# A minibinder against a Tsukamurella DUF4333 protein

The target is a DUF4333 domain-containing protein from Tsukamurella.

Target sequence: MGASTSEVSKEELESRSSEILAKEVGVTPDSVVCDGPLKAEIGGSQRCVINKGGGSIGMTATITNVQVDEAKWDVKVDDIPAGK

Starting binder sequence: NNKKEKKKAAEEIIKKLSKKLPPEVVEKYAEAIVEVVVGSDEAEAALAGLDFDNVDEDKLKKAINLLYIDYLAKNS

Structure prediction before any mutation:
């Protein structure tokens, strides 16, 4: 039976990832926009874009724990691109 | 005046990071820390408010990258 765990909705992923960033590093993004929902299984991942001020940077949310009624994920922010 | 004070703030942040992180990690980010702190009161506050007892390279990278994208957009 693989149907007992659902997915994290796009909207929940965006909102909760913003909270994770604010709590972890004290910086609240203007927005987080994800490509879609996040499958609630260990190693499931989703790509999102963080908007802050006039800039944007990518991030990856990766599921680290799945419980009956809650999934948890790590947020990894991309490296800064080589700028000109 | 204000730039000199903000450079001092950046140096204090770097000093606190150096107590917890290896010198090679601090050296990697030192210039970016100075740039964002001098360029933004928000960045100064965010970096000064880090939990230095529990900071690691990953948390520092996240903080700097989030602050630096705003800085780059204004200075590109």
């Amino acid at each position: 039976m693989g149907a007992s765990t659902s997915e994290v909705s796009k909207e929940e992923l965006e909102s909760r990832s913003s909270e994770i960033l604010a709590k972890e590093v004290g910086v609240t993004p203007d927005s987080v926009v994800c490509d879609g929902p996040l499958k609630a299984e260990i190693g499931g991942s989703q790509r999102c874009v963080i908007n802050k001020g006039g800039g944007s940077i990518g991030m990856t949310a990766t599921i680290t724990n799945v419980q009956v009624d809650e999934a948890k994920w790590d947020v990894k922010v991309d490296d800064i691109p080589a700028g000109k | 005046n204000n730039k000199k004070e903000k450079k001092k703030a950046a140096e204090e942040i770097i000093k606190k990071l150096s107590k917890k992180l290896p010198p090679e990690v601090v050296e990697k980010y030192a210039e970016a820390i100075v740039e964002v702190v001098v360029g933004s009161d928000e960045a100064e506050a965010a970096l000064a408010g880090l939990d230095f007892d529990n900071v690691d390279e990953d948390k520092l990278k996240k903080a700097i990258n989030l602050l630096y994208i705003d800085y780059l957009a204004k200075n590109s």

Nothing here was measured: both the structures and the outcomes are computed predictions.

## The binder's fourth helix and the loop before it

The first mutant carries L72Q, in the binder's fourth helix, and will likely bind the target about as well as the starting sequence. The leucine only grazes target I80, and the glutamine does the same. Exchanging a hydrophobic side chain for a polar one probably costs little when so little of it lies against the target. The starting design remains the parent sequence, the one on which the next mutation is made.

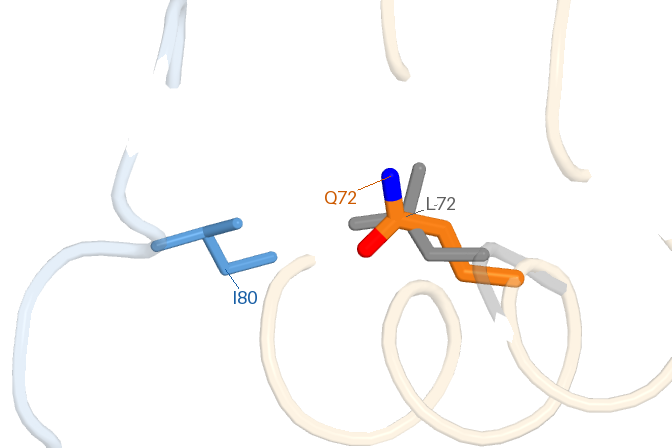
L72Q beside target I80, with the old side chain in gray, the new one in orange and the target in blue. Only one of the repeated predictions is pictured each time, with dashes for its possible hydrogen bonds; the text counts only contacts that most of the models share.

The next mutant combines L50F, in a binder loop, with N65A, in the fourth helix, and in the predictions it looks like a better binder than the parent sequence. Binder L50 hardly reaches target V25, whereas the larger phenylalanine rests against it. Binder N65 lies against target I57 and I80 and hydrogen bonds to the backbone of target D78; alanine keeps only the I80 contact. Elsewhere, binder Y29 now meets target I80, binder K61 meets target V77, and binder K62 meets target L21.

The ring may cover the valine better, and the small alanine may let its neighbours settle closer, but neither mutation is tested alone, so the credit cannot be divided. Both enter the parent sequence.

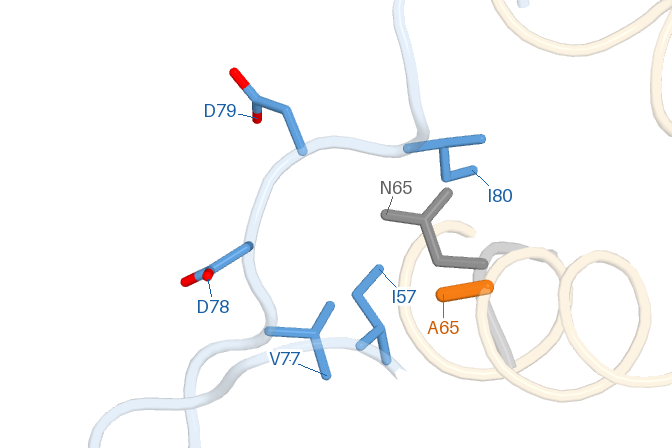
N65A with target I57, V77, D78, D79 and I80.

The F50Y mutant is predicted to engage the target less strongly than this new parent sequence. Tyrosine still rests on target V25, but binder Y29 loses target I80 and binder L66 loses target I50. The only chemical addition is a hydroxyl, which may be awkward to accommodate near a nonpolar patch and may shift the binder slightly. F50 stays.

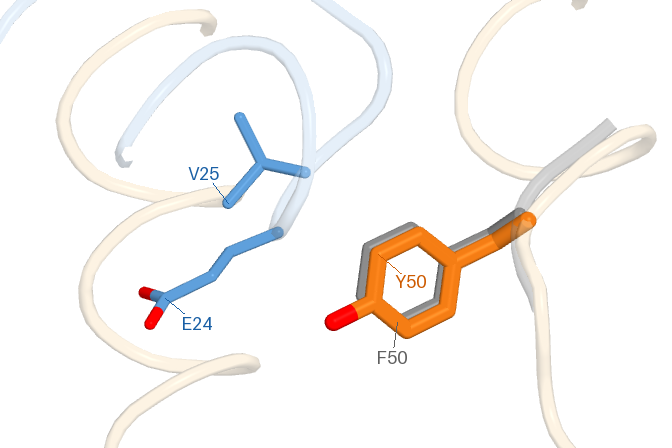
F50Y with target E24 and V25.

Given K59R, in the fourth helix, the binder will likely bind much as before. Lysine and arginine both just brush target E24 and V25. A nearby glutamate might seem a natural partner for arginine, but neither side chain forms a salt bridge with it in the models. The parent sequence keeps K59.

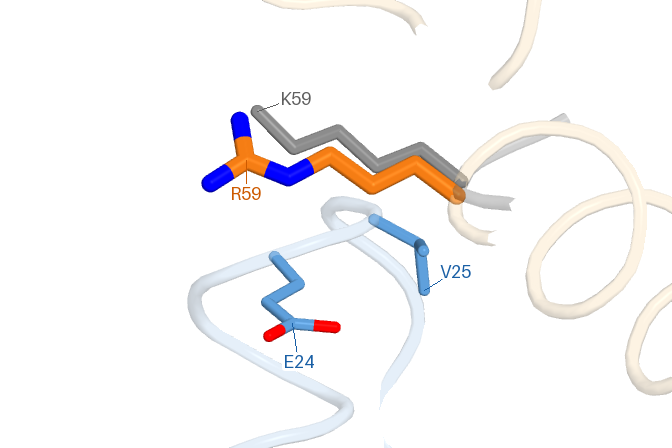
K59R with target E24 and V25.

## Helix positions facing target V27, I80 and K52

As modelled, the L66Q mutant looks like a worse binder than the parent sequence. Binder L66 sits against target V27, P29 and I50, a wholly nonpolar group. Glutamine retains V27 and P29 and adds a hydrogen bond to the V27 backbone, but it loses I50, and binder K61 comes away from target V77. The new bond apparently does not repay the cost of taking an amide out of water and placing it among hydrophobic side chains. L66 is retained.

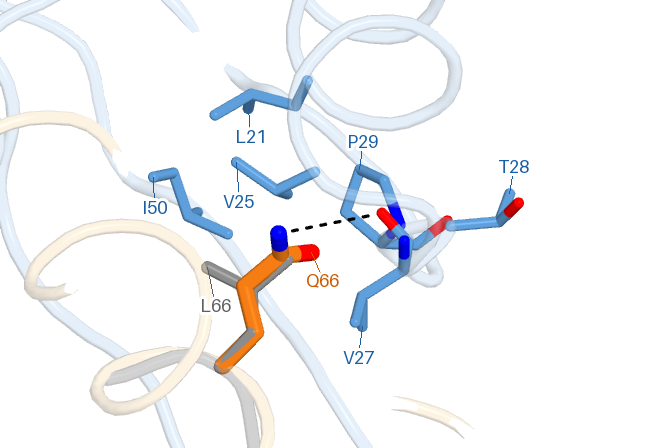
L66Q with target L21, V25, V27, T28, P29 and I50.

The Y68D mutant is predicted to engage the target far less strongly than the parent sequence. The tyrosine lies against target I80, while aspartate finds no lasting partner on the target. Binder K61 also loses both its packing and its backbone hydrogen bond with target V77, and binder K62 loses target L21. A short, charged side chain cannot cover an isoleucine as an aromatic ring does, and the losses further along suggest that Y68 helps to seat the whole helix. The mutation is dropped.

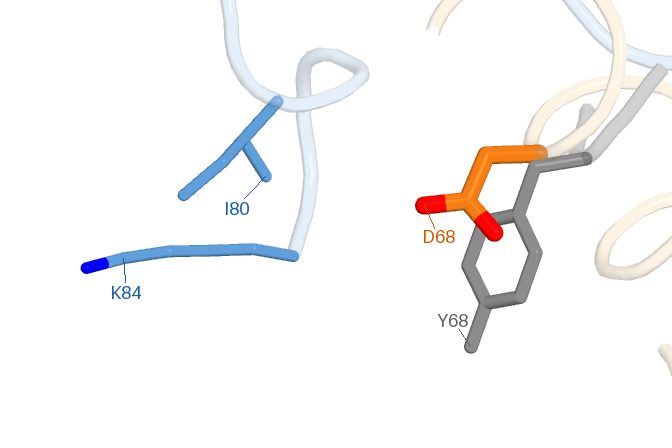
Y68D with target I80 and K84.

With D70Q, the binder is expected to bind about as well as the parent sequence. The aspartate leans on target K52, and glutamine keeps that contact while extending to target G53. Meanwhile, binder Y29 and I64 lose target I80, and binder K61 loses target V77. These changes may offset one another, or may each matter little. D70 stays, although its negative charge does not appear essential.

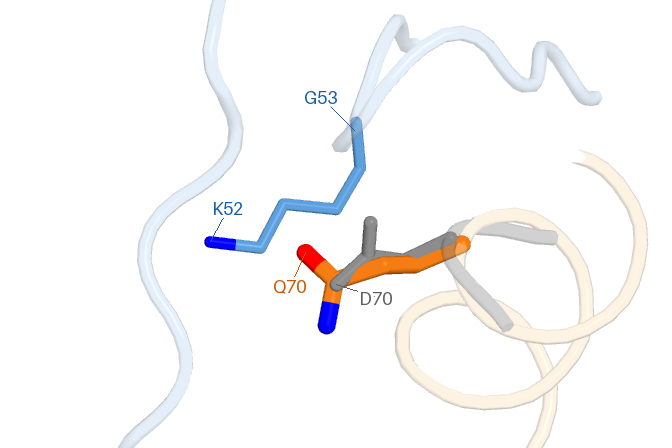
D70Q with target K52 and G53.

The I64W mutant comes out of the prediction as a worse binder than the parent sequence. Binder I64 contacts target I80; tryptophan keeps that contact and reaches target A82 as well, but binder Y29 no longer meets I80. The bulky indole may crowd a spot that several binder side chains share, so that its extra reach comes at a neighbour's expense. The parent sequence keeps I64.

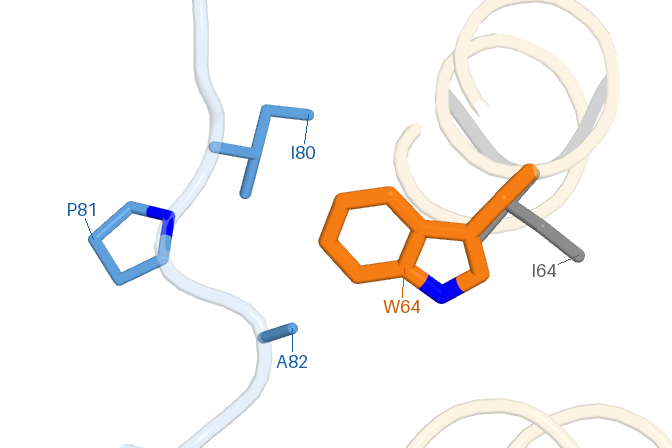
I64W with target I80, P81 and A82.

The L66S mutant is computed to hold the target far more weakly than the parent sequence does. Serine still touches target V27 but gives up P29 and I50. Binder K61 loses target V77, while binder A73 picks up target G53. Together with L66Q, this suggests that position 66 needs nonpolar bulk: glutamine is polar but preserves much of the size, whereas serine is both polar and small and fares worse. Leucine again stays.

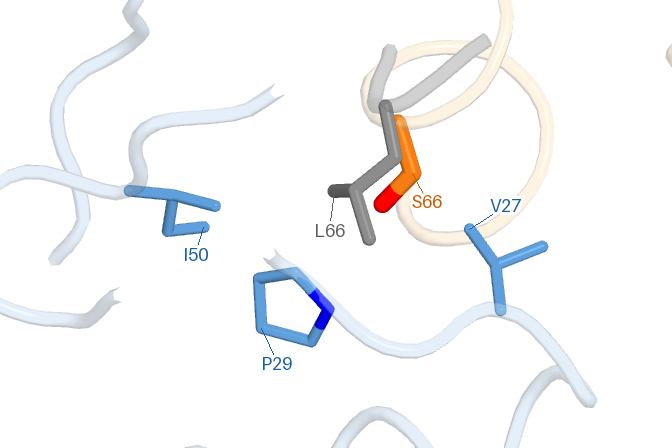
L66S with target V27, P29 and I50.

If the binder takes L67Y, it will likely bind the target worse. Either side chain lies against target V27. In the mutant, binder D58 is no longer close to the like charge of target E24, which ought to help, but binder K61 loses target V77. The contacts do not clearly explain the result, since that same loss also occurs with the neutral D70Q. L67 is kept.

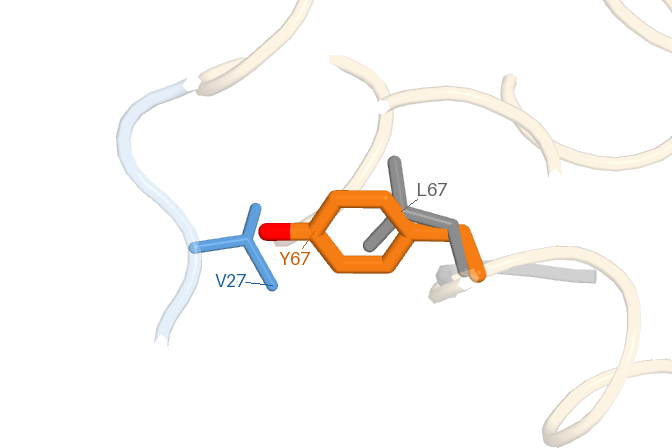
L67Y with target V27.

## The side facing target E24 and V25

In the predictions, the K59M mutant looks neither better nor worse than the parent sequence. The lysine skims target E24 and V25, and methionine skims only E24. Nearby, binder K62 shifts its packing from target V25 to E24. With arginine and uncharged methionine both tolerated, position 59 appears to be a rim position whose charge contributes little. The mutation is not carried forward.

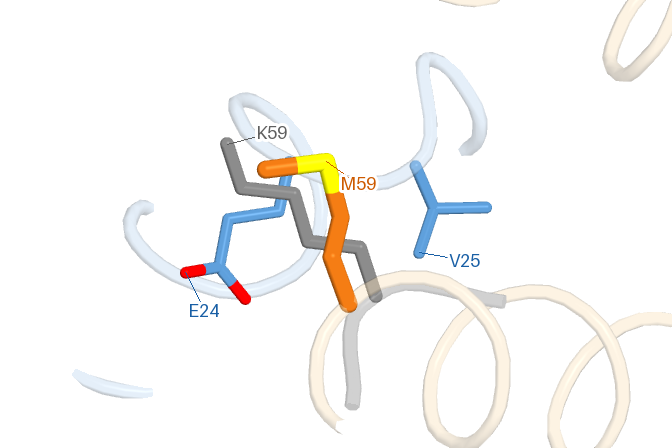
K59M with target E24 and V25.

The A63K mutant is predicted to engage the target about as strongly as the parent sequence. Binder A63, in the fourth helix, touches target V25. Lysine stretches across target V25 and V27 and hydrogen bonds to the V25 backbone, and binder D58 gains a contact with target K76. However, binder F50 loses V25, so the lysine may largely be taking over surface that was already covered. The parent sequence is unchanged.

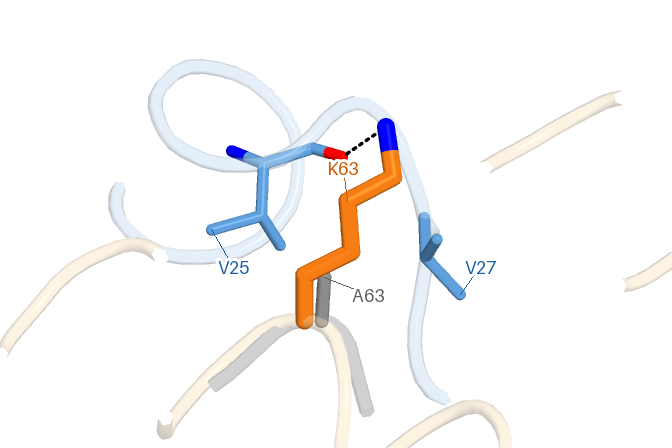
A63K with target V25 and V27.

Given A63L at the same position, the binder will likely bind the target better. Leucine has the same partner as alanine, target V25, and elsewhere there are only losses: binder K61 from target V77, binder K62 from target V25, and binder L66 from target I50. The contacts alone therefore do not account for the gain. One plausible reading is that leucine buries the valine more fully than alanine can, without bringing in a charge as lysine does. A63L joins L50F and N65A in the parent sequence.

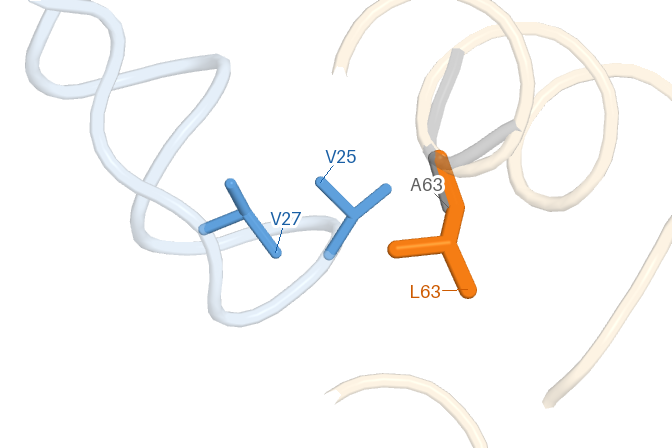
A63L with target V25 and V27.

## The target's K52 to I57 turn and I80 loop

As modelled, the I69Y mutant looks like a worse binder than the parent sequence. From the fourth helix, binder I69 nestles against target K52, G55, S56 and I57, where the target chain turns between strands. Tyrosine keeps G55 and I57 but trades K52 and S56 for target P81. Binder K61 gains packing with target V77 and D79, and binder K62 with target V75, while binder L66 loses target P29. The compact, branched isoleucine probably fits this turn better than a long, flat ring, and it is retained.

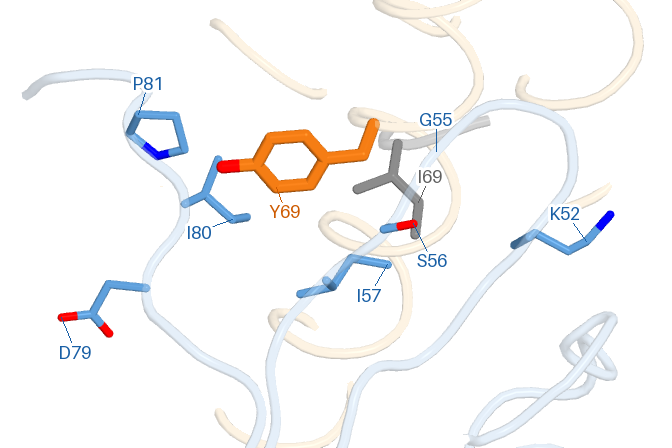
I69Y with target K52, G55, S56, I57, D79, I80 and P81.

The A32K mutant, altered in the binder's second helix, is predicted to engage the target more strongly than the parent sequence. Alanine makes no consistent contact with the target, but lysine is long enough to lie against target I80. Binder K61 also gains target V77 and I80, and binder K62 gains target V75, although binder L66 loses target P29.

The new lysine forms no salt bridge, so the benefit may come from its hydrocarbon stem, which can help enclose the isoleucine while the charged tip stays in water. A32K is added to the parent sequence.

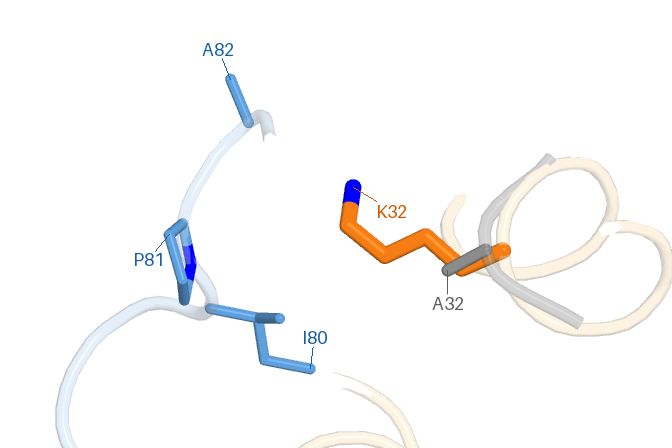
A32K with target I80, P81 and A82.

When D70Q is made again, now on the updated parent sequence, the binder is expected to bind about the same. As before, glutamine keeps the aspartate's contact with target K52 and adds target G53. This time the salt bridge between binder E42 and target K52 is lost. Reaching the glycine brings no net predicted benefit in either background, and D70 stays.

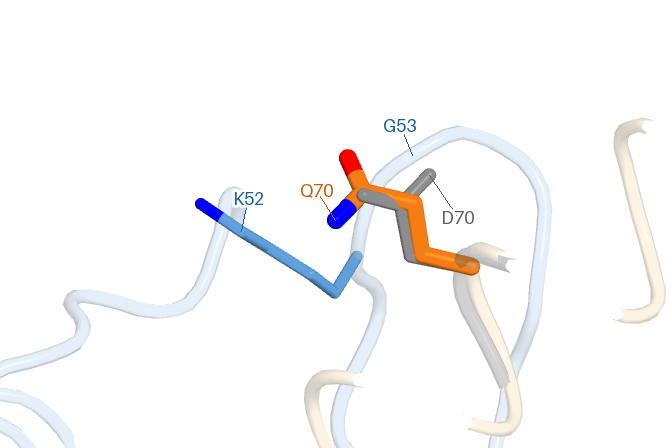
D70Q with target K52 and G53.

The D70S mutant looks, in the predictions, like neither a better nor a worse binder than the parent sequence. Serine touches target K52 as aspartate does. Binder L66 regains target P29, and binder E42 again loses its salt bridge to target K52. Position 70 seems to accept polar side chains of different sizes, and the salt bridge may be worth little, as is common for ion pairs exposed to water. The mutation is not adopted.

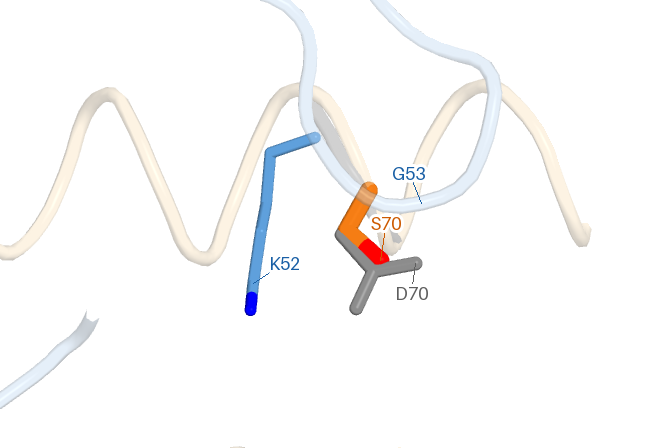
D70S with target K52 and G53.

## The interface as a whole

The best design carries A32K, L50F, A63L and N65A. It is predicted to bind far better than the starting design, and its interface is modelled with confidence.

Final binder sequence: NNKKEKKKAAEEIIKKLSKKLPPEVVEKYAEKIVEVVVGSDEAEAALAGFDFDNVDEDKLKKLIALLYIDYLAKNS

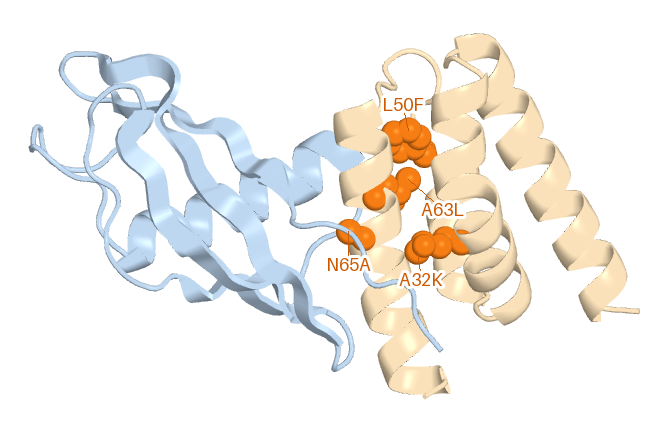
The final complex, with the target in pale blue, the binder in pale orange and the side chains that differ from the start as orange spheres.

The predictions favor a binder that covers the target's nonpolar side chains around V25 and V27 and around I80, chiefly with its fourth helix. On the valine side, they prefer hydrophobic residues in the binder: phenylalanine over tyrosine at 50, and leucine at 63, 66 and 67. Around target I80, they favor the ring of binder Y68, which in the final model also hydrogen bonds to the backbone of target A82. Binder Y29, the long K32, I64 and the small A65 complete that enclosure, though the benefit of N65A is never separated from that of L50F. Against the target's turn, the preferred side chain is the branched binder I69.

Binder K61 and K62 form salt bridges with target D79 and E24 and hydrogen bonds to the backbone of target V77 and V75, respectively; neither is mutated, so their importance is only inferred. Binder positions 59, 70 and 72 tolerate the substitutions tried. The predictions weigh most heavily against a short polar or charged residue at binder position 66 or 68. They also disfavor glutamine at 66, despite its added hydrogen bond, and large aromatic rings in place of the aliphatic side chains at 64, 67 and 69.